The starting design is a 65-residue minibinder with three strands and a helical C-terminal region, and it has no well-defined predicted position on its target, a PH domain-containing protein from Pseudonocardiaceae.

Target sequence: MRPDLEQRLAVIPRRLRARHGDDARRLDLMLAPDERVRAVTAGPLLGQGNALVVVTDRRILGAGPGWTTSVPYGQLSGVVADRRLVLLSTVTIHAAGRVWALRSPRQAADEFVAAVRQAAGLASPV

Starting design: DPKLEVGIAKIEDDVYVGVAFRGIEFVVVVPLSKYDEVKRLVEEALKNPSNESVEKLRRELEALQ

Co-folded model of the target and the binder:
């Protein structure tokens, strides 16, 4: 598994990391050699079960039981994190006319949202 | 006087435990079957919150993962 993905996975709770080991391997196979992982988070995705979600310099990738998805930033219309409990957040992603809601640890959610906003603003070549 | 803040959420088959005390912050995710033990550990830590008891709580919760 590539070092940038492995490094970002280390910041999420151990149980989530262990649960999503296969998901991480599947997403690693989808990453281009020059694509960089900026943030990860994990947790229950409304209506889809537990998911691993990865922010790269090009797109948002997601994986869960029996599925993977790729959301280029051109399809993204919004991403926010809302605090719900002590250090827990809901990340809401608006893309292609759909809404995805993921429950996540607060720090991972904040880093995820910041990474999406930065990457989406830098999706074009400088 | 700093307070130990704890959030507990049962979500599907998991218990998410968020803890904040002074500069110590963490989230631990444990199986739902451990919910009663989580409550016990949190209640014990709430009795006399300190950096030491909160770090002990972290280790105890991590052992339940």
């Amino acid at each position: 598994m590539r070092p940038d993905l492995e490094q970002r996975l280390a910041v999420i709770p151990r149980r989530l990391r262990a649960r999503h080991g296969d998901d991480a391997r599947r997403l690693d196979l989808m990453l281009a050699p020059d694509e960089r992982v900026r943030a990860v988070t994990a947790g229950p995705l409304l209506g889809q079960g537990n998911a691993l979600v990865v922010v790269t310099d090009r797109r948002i990738l997601g994986a869960g039981p029996g599925w993977t998805t790729s959301v280029p930033y051109g399809q993204l219309s919004g991403v926010v994190a809302d605090r719900r409990l002590v250090l827990l957040s809901t990340v809401t992603i608006h893309a292609a006319g759909r809404v995805w809601a993921l429950r996540s640890p607060r720090q991972a959610a904040d880093e995820f949202v910041a990474a999406v906003r930065q990457a989406a603003g830098l999706a074009s070549p400088v | 006087d700093p307070k130990l803040e704890v959030g507990i959420a049962k979500i599907e088959d998991d218990v998410y435990v968020g803890v904040a005390f002074r500069g110590i912050e963490f989230v631990v995710v444990v199986p739902l079957s451990k919910y009663d033990e989580v409550k016990r550990l949190v209640e014990e830590a709430l009795k006399n919150p300190s950096n030491e008891s909160v770090e002990k709580l972290r280790r105890e919760l991590e052992a339940l993962q």

All structures and outcomes described here are computed, with each design judged at its modelled interface, and none has been measured.

The first trial puts leucine in place of Glu12, a binder loop residue with no assignable contacts in the unsettled starting model. The variant is predicted to bind more tightly and becomes the best design so far. Leu12 rests against the target's Pro44 and Gly49. That surface offers a carboxylate no charged partner, so a hydrophobic side chain probably suits it better and helps fix the binder's position.

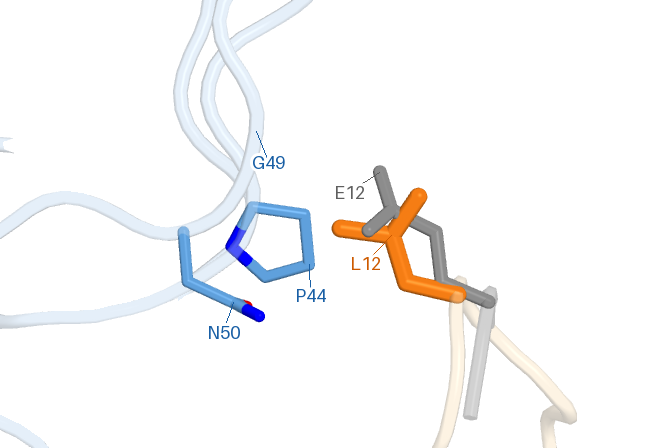
Leucine in place of Glu12 near the target's Pro44, Gly49 and Asn50, with the old side chain gray, the new one orange and target residues blue. Throughout, dashed lines are the polar contacts of just the one model drawn; the text goes by what most predictions agree on, which may be fewer bonds.

The second trial puts leucine in place of Gly7, valine in place of Gly18 and threonine in place of Pro31. Both strand glycines graze the target's Val86, Gly18 also grazes Leu87, and Pro31 lies against the target's Arg15. Predicted binding falls sharply, and the set is dropped. The binder no longer settles in one place. Added bulk at the glycines may crowd the target loop, though the proline's loss could also matter.

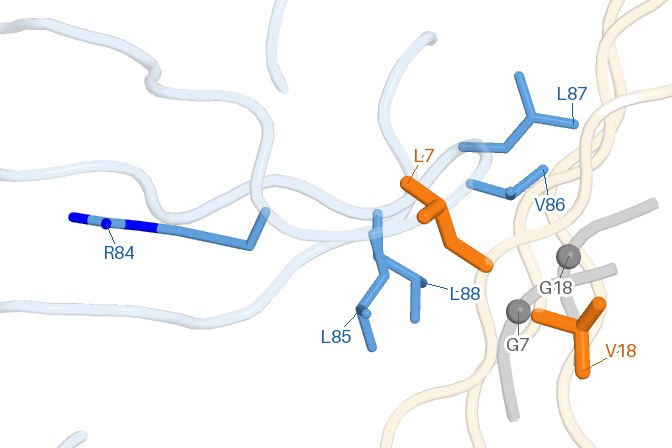
Leucine in place of Gly7 and valine in place of Gly18, overlaid on the earlier pose beside target residues Arg84 to Leu88.

Next come serine in place of Ile11, phenylalanine in place of Val29 and alanine in place of Val30. Ile11 contacts the target's Pro44 and Arg103, Val29 sits against its Pro13, Arg15 and Leu16, and Val30 brushes Arg15. The combination is a large predicted loss and is discarded. No reliable placement remains, perhaps because two hydrophobic contacts are disturbed at once, one made polar and the other bulkier.

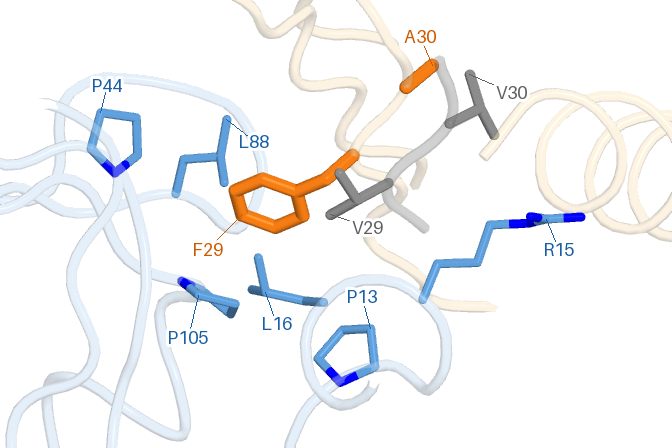
Phenylalanine in place of Val29 and alanine in place of Val30, with target residues including Pro13, Arg15 and Leu16.

The fourth trial tests alanine in place of Val29 alone, at that same patch on the target. Expected affinity is reduced, so valine stays. Ala29 still reaches Arg15 and Leu16 but loses Pro13, suggesting that a methyl group is too small to fill the space.

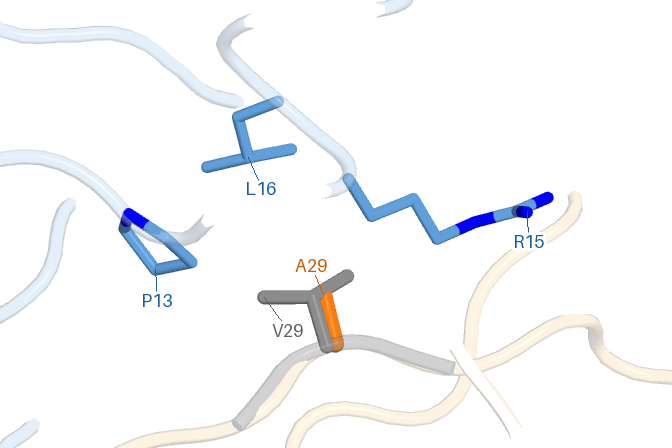
Alanine in place of Val29 beside the target's Pro13, Arg15 and Leu16.

Asparagine then goes in place of Gln65, the binder's C-terminal residue, which leans on the target's Arg14. The modelled complex is about as tight as the best design so far, and the substitution is not kept. Asn65 shifts to Arg15, while the binder's Glu62 gains a salt bridge with Arg14. The rearrangement apparently yields little net benefit.

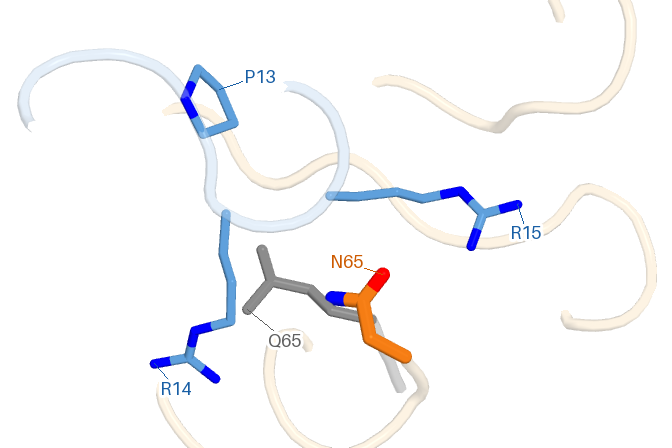
Asparagine in place of Gln65 near the target's Pro13, Arg14 and Arg15.

The sixth trial combines lysine in place of Glu5, arginine in place of Glu25 and glutamate in place of Gln65. Glu5 grazes the target's Val86, Glu25 touches its Leu87 and pairs with Arg106, and Gln65 meets Arg14. Predicted binding increases, and all three are carried forward. Glu65 adds a salt bridge to Arg14, a plausible source of the gain, though it is not tested alone. Lys5 still only grazes Val86. Arg25 keeps the Leu87 contact but trades the salt bridge for a like charge near Arg106, so it may simply be tolerated.

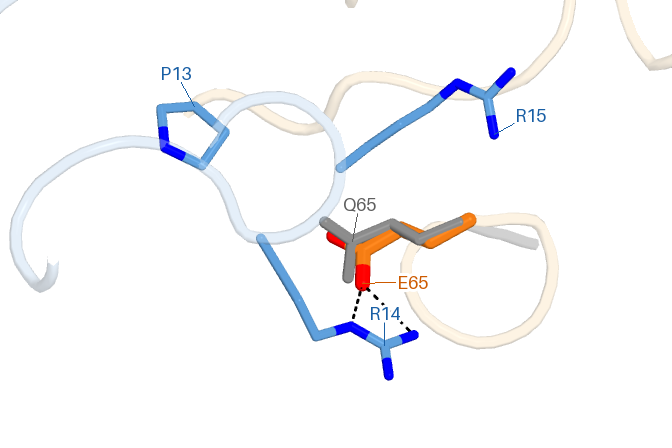
Glutamate in place of Gln65 near the target's Pro13, Arg14 and Arg15.

The seventh trial puts leucine in place of Gly7, alanine in place of Val30 and leucine in place of Pro31. Gly7 lies lightly against the target's Val86, and the other two are at its Arg15. This is a large loss for modelled binding, and none is retained. The pose becomes uncertain. As in the second trial, positions 7 and 31 change together, so their effects cannot be separated.

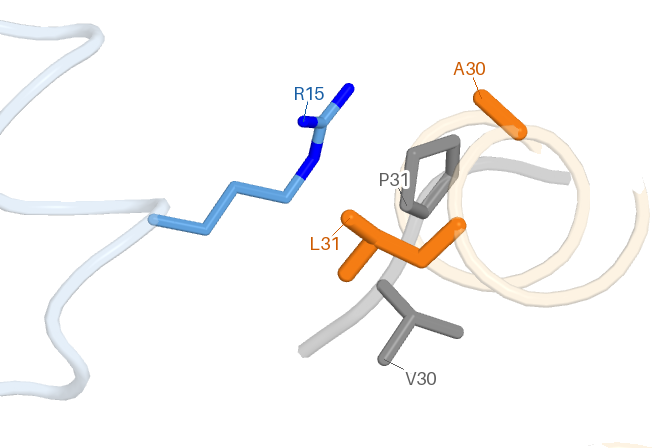
Leucine in place of Pro31 and alanine in place of Val30, superimposed on the earlier pose by the target's Arg15.

Phenylalanine in place of Val27 alters a third-strand residue that meets the target's Leu87 and Pro105. Computed affinity is reduced, and the valine remains. The ring keeps those contacts and reaches the target's Leu88, but the binder's Tyr16 loses its own contact with Leu88. The larger side chain seems to displace a useful neighbour.

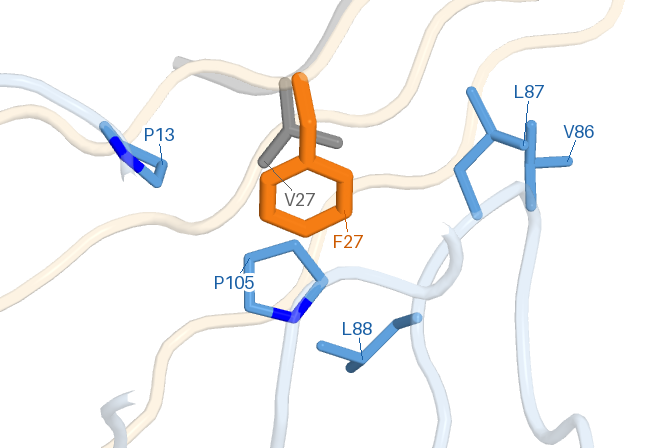
Phenylalanine in place of Val27, with target residues including Leu87, Leu88 and Pro105.

The ninth trial pairs methionine in place of Ile11 with leucine in place of Ala20. Ile11 lies on the target's Pro44 and Arg103, while Ala20 just reaches its Val86. The variant is predicted to bind more tightly and becomes the best design so far. Both residues keep the same partners, so the contacts do not explain the gain. Flexible methionine may fit the surface more closely, but either substitution could be responsible.

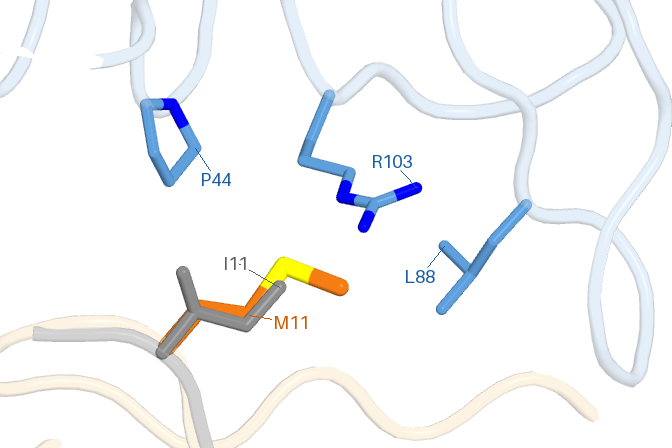
Methionine in place of Ile11 near the target's Pro44, Leu88 and Arg103.

Next are aspartate in place of Tyr16 and proline in place of Glu62. The second-strand tyrosine spans the target's Leu16, Pro44 and Leu88, while the helical Glu62 skims its Arg14. Predicted binding drops steeply, and both are rejected. The model finds no dependable pose. Aspartate would put a small charged group on a hydrophobic patch, and proline could disrupt the binder's helix.

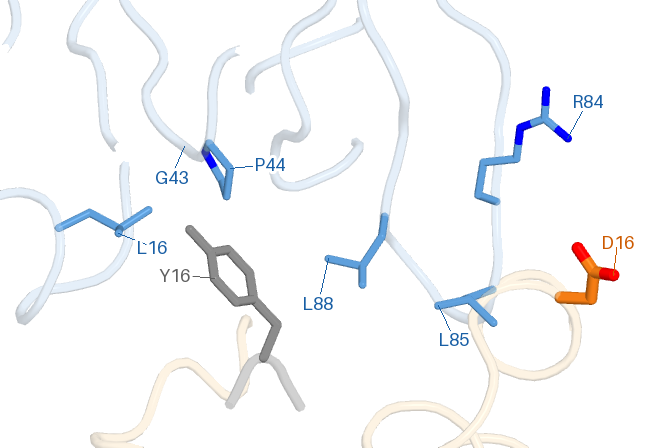
Aspartate in place of Tyr16, overlaid on the earlier pose among target residues including Leu16, Pro44 and Leu88.

The eleventh trial puts glycine in place of Asp14, tyrosine in place of Val27 and leucine in place of Val29. Asp14 forms salt bridges with the target's Arg15 and Arg19. Val27 now touches the target's Pro13, Leu87 and Pro105, and Val29 its Pro13, Arg15 and Leu16. The set is a large predicted loss and goes no further. Placement is again unresolved, plausibly because a charge anchor disappears while two compact side chains grow.

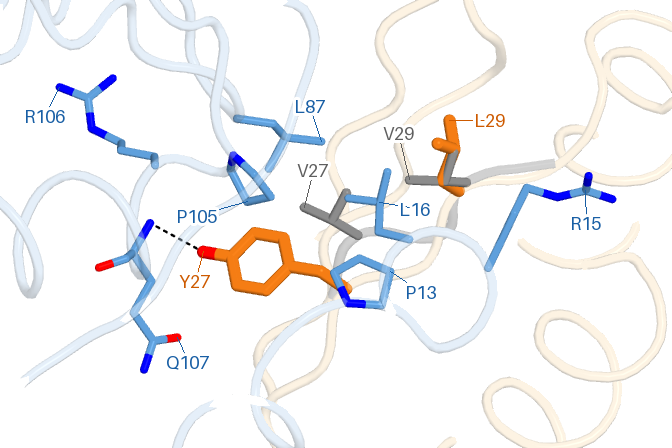
Tyrosine in place of Val27 and leucine in place of Val29, with target residues including Pro13, Leu16, Leu87 and Pro105.

The twelfth trial tries isoleucine in place of Val6, which grazes the target's Val86, and tyrosine in place of Asp14, the partner of its Arg15 and Arg19. Expected affinity is greatly reduced, and neither is kept. Ile6 still grazes Val86, while Tyr14 rests on the target's Leu16 without the salt bridges. The binder's Asp13 picks up the target's Arg19 and Asn50, and Met11 reaches Leu88, but Val27 loses Pro105 and Val29 loses Leu16. The new contacts seem a poor exchange for the aspartate's charge pairing and the valines' fit.

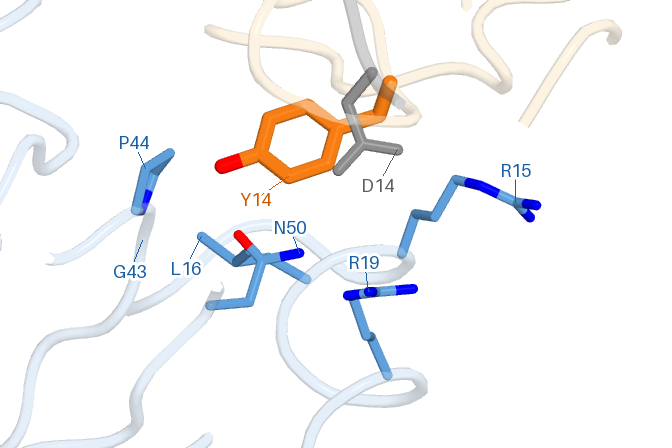
Tyrosine in place of Asp14, with target residues including Arg15, Leu16 and Arg19.

Isoleucine in place of Val6 returns, with tyrosine in place of Leu12 and asparagine in place of Val27. Val6 skims the target's Val86, Leu12 covers its Pro44, Gly49 and Asn50, and Val27 meets Pro13, Leu87 and Pro105. The modelled complex is much weaker than the best design so far, which stands. Ile6 makes no consistent contact, Tyr12 keeps leucine's partners, and Asn27 retains only Pro105. A polar amide on this hydrophobic patch is a likely contributor.

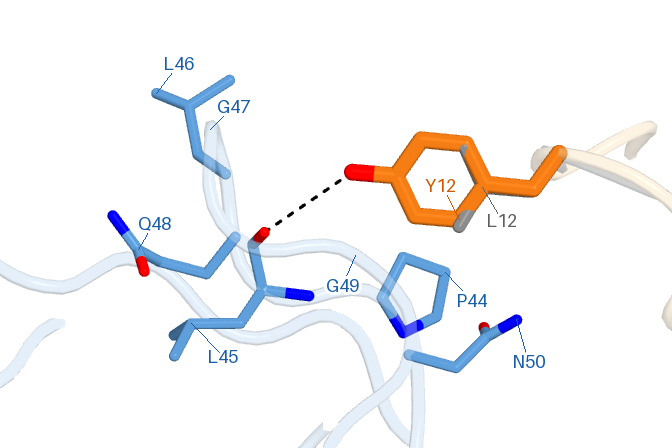
Tyrosine in place of Leu12 beside target residues Pro44 to Asn50.

The fourteenth trial puts tryptophan in place of Gly7, by the target's Val86, and tyrosine in place of Val29, against its Pro13, Arg15 and Leu16. Computed binding decreases sharply, and the pair is dropped. The binder has no settled position, possibly because one or both sites lack room for a ring.

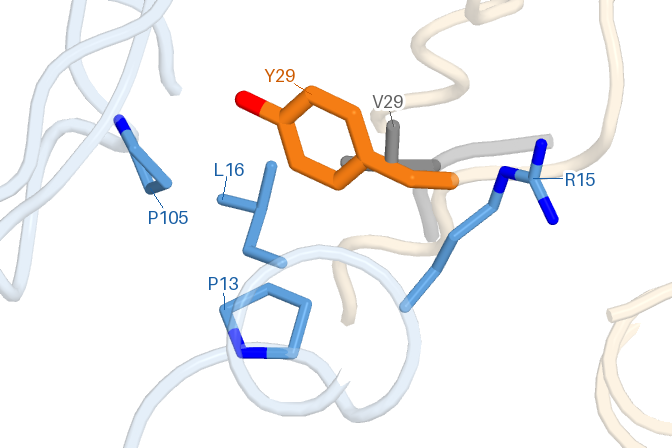
Tyrosine in place of Val29 near the target's Pro13, Arg15, Leu16 and Pro105.

Glutamate in place of Ala9 comes next, with alanine in place of Val30. The loop residue Ala9 lightly touches the target's Leu85 and Leu88, and Val30 brushes its Arg15. The pair is a predicted loss and is set aside. Glu9 lies against Leu85 and forms a salt bridge with the target's Arg103, while Ala30 still brushes Arg15. These contacts do not account for the decline, which might reflect a charge beside leucines or weaker packing within the binder.

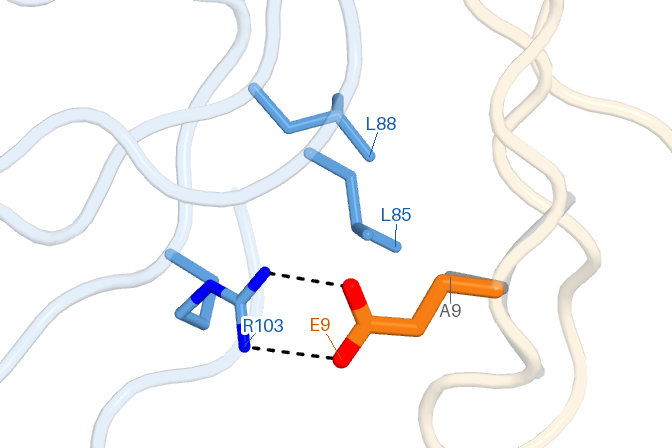
Glutamate in place of Ala9 near the target's Leu85, Leu88 and Arg103.

The sixteenth trial puts proline in place of Ala9, beside the same two target leucines. Predicted affinity improves, and proline joins the best design so far. Pro9 sits more firmly against Leu85. Its ring offers uncharged surface and may also stiffen the loop in a useful shape.

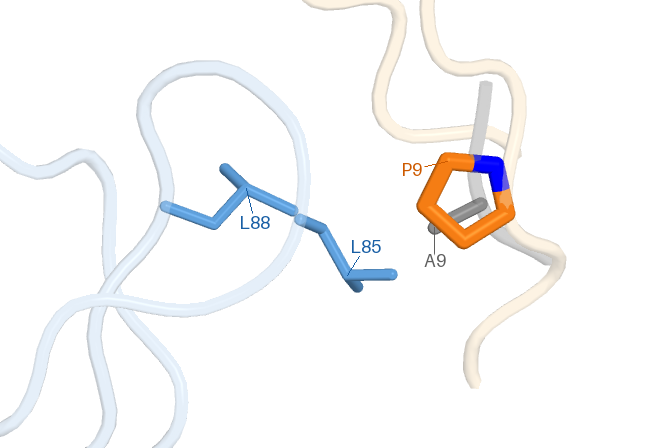
Proline in place of Ala9 beside the target's Leu85 and Leu88.

Arginine in place of Tyr16 is then combined with alanine in place of Val29. The tyrosine covers the target's Leu16, Pro44 and Leu88, and the valine its Pro13, Arg15 and Leu16. The variant is expected to bind far less tightly and is discarded. No clear pose survives. Ala29 alone was milder in an earlier design, which suggests that a charge at position 16 adds to the damage.

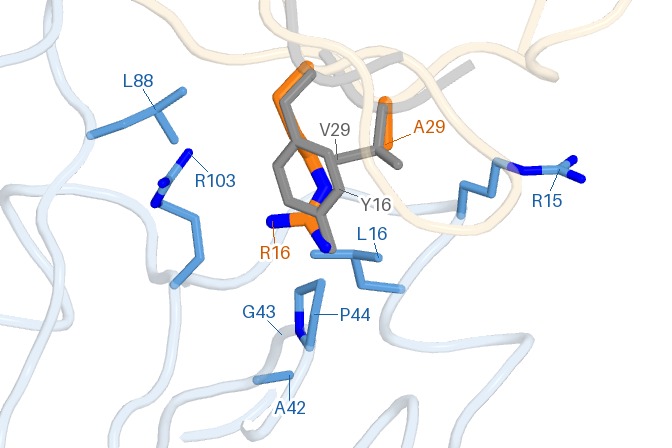
Arginine in place of Tyr16 and alanine in place of Val29, with target residues including Arg15, Leu16, Pro44 and Leu88.

The eighteenth trial puts leucine in place of Gly18, which grazes the target's Val86, and aspartate in place of Glu65, which pairs with its Arg14. Predicted binding decreases, and neither is adopted. Asp65 bridges to both Arg14 and Arg15, and Leu18 reaches the target's Leu87, Leu88 and Pro105. The binder's Tyr16 leaves Pro44 and Leu88 for Pro105, Pro9 moves from Leu85 to Leu88, and Leu20 gains Leu87. With the salt bridging preserved, the likelier cause is Leu18 pushing the tyrosine off its patch.

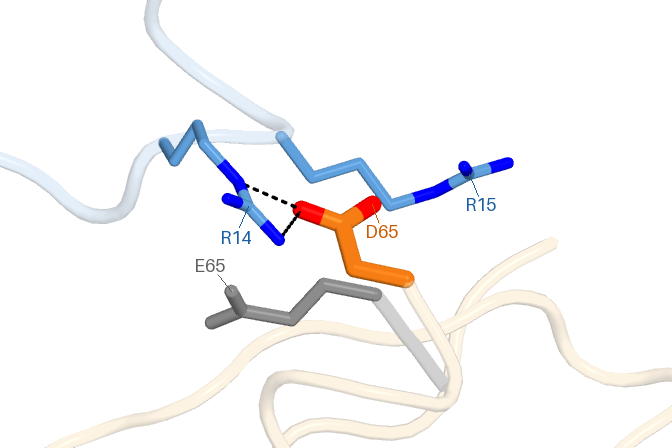
Aspartate in place of Glu65 beside the target's Arg14 and Arg15.

The best design overall comes from the sixteenth trial and carries Lys5, Pro9, Met11, Leu12, Leu20, Arg25 and Glu65. It has a confidently modelled interface and is predicted to bind far better than the start.

Final design: DPKLKVGIPKMLDDVYVGVLFRGIRFVVVVPLSKYDEVKRLVEEALKNPSNESVEKLRRELEALE

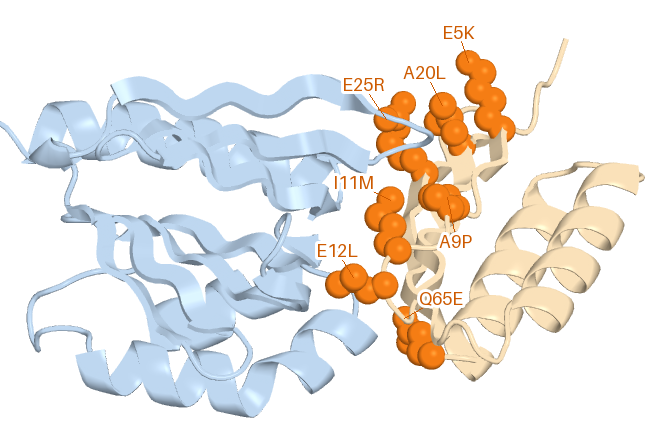
The whole final complex, with the target pale blue, the binder pale orange and side chains that differ from the start as orange spheres.

The predictions favor a closely fitted hydrophobic face with acidic residues toward the target's arginine-rich helix. In the binder's loop, they favor Pro9 against the target's Leu85, a hydrophobic residue such as Met11 over Pro44 and Arg103, and Leu12 on Pro44, Gly49 and Asn50. On the strands, they favor Tyr16 across the target's Leu16, Pro44 and Leu88, with compact valines at 27, against Leu87, Leu88 and Pro105, and at 29, against Pro13, Arg15 and Leu16. The binder's Arg25 and Pro31 add contacts with the target's Leu87 and Arg15, respectively. Charge pairing comes from the binder's Asp14 with the target's Arg15 and Arg19, and from Glu65 with Arg14.

The predictions disfavor a ring at binder position 27 and shrinking position 29, each tested alone. On evidence from combined substitutions only, they also disfavor a charge at 16, losing the acid at 14, a polar residue at 27, enlarging 29, replacing Pro31 and adding bulk at Gly7 or Gly18. An extra contact or salt bridge is not enough to expect tighter binding, especially when it comes with Tyr16 or the valines losing their partners.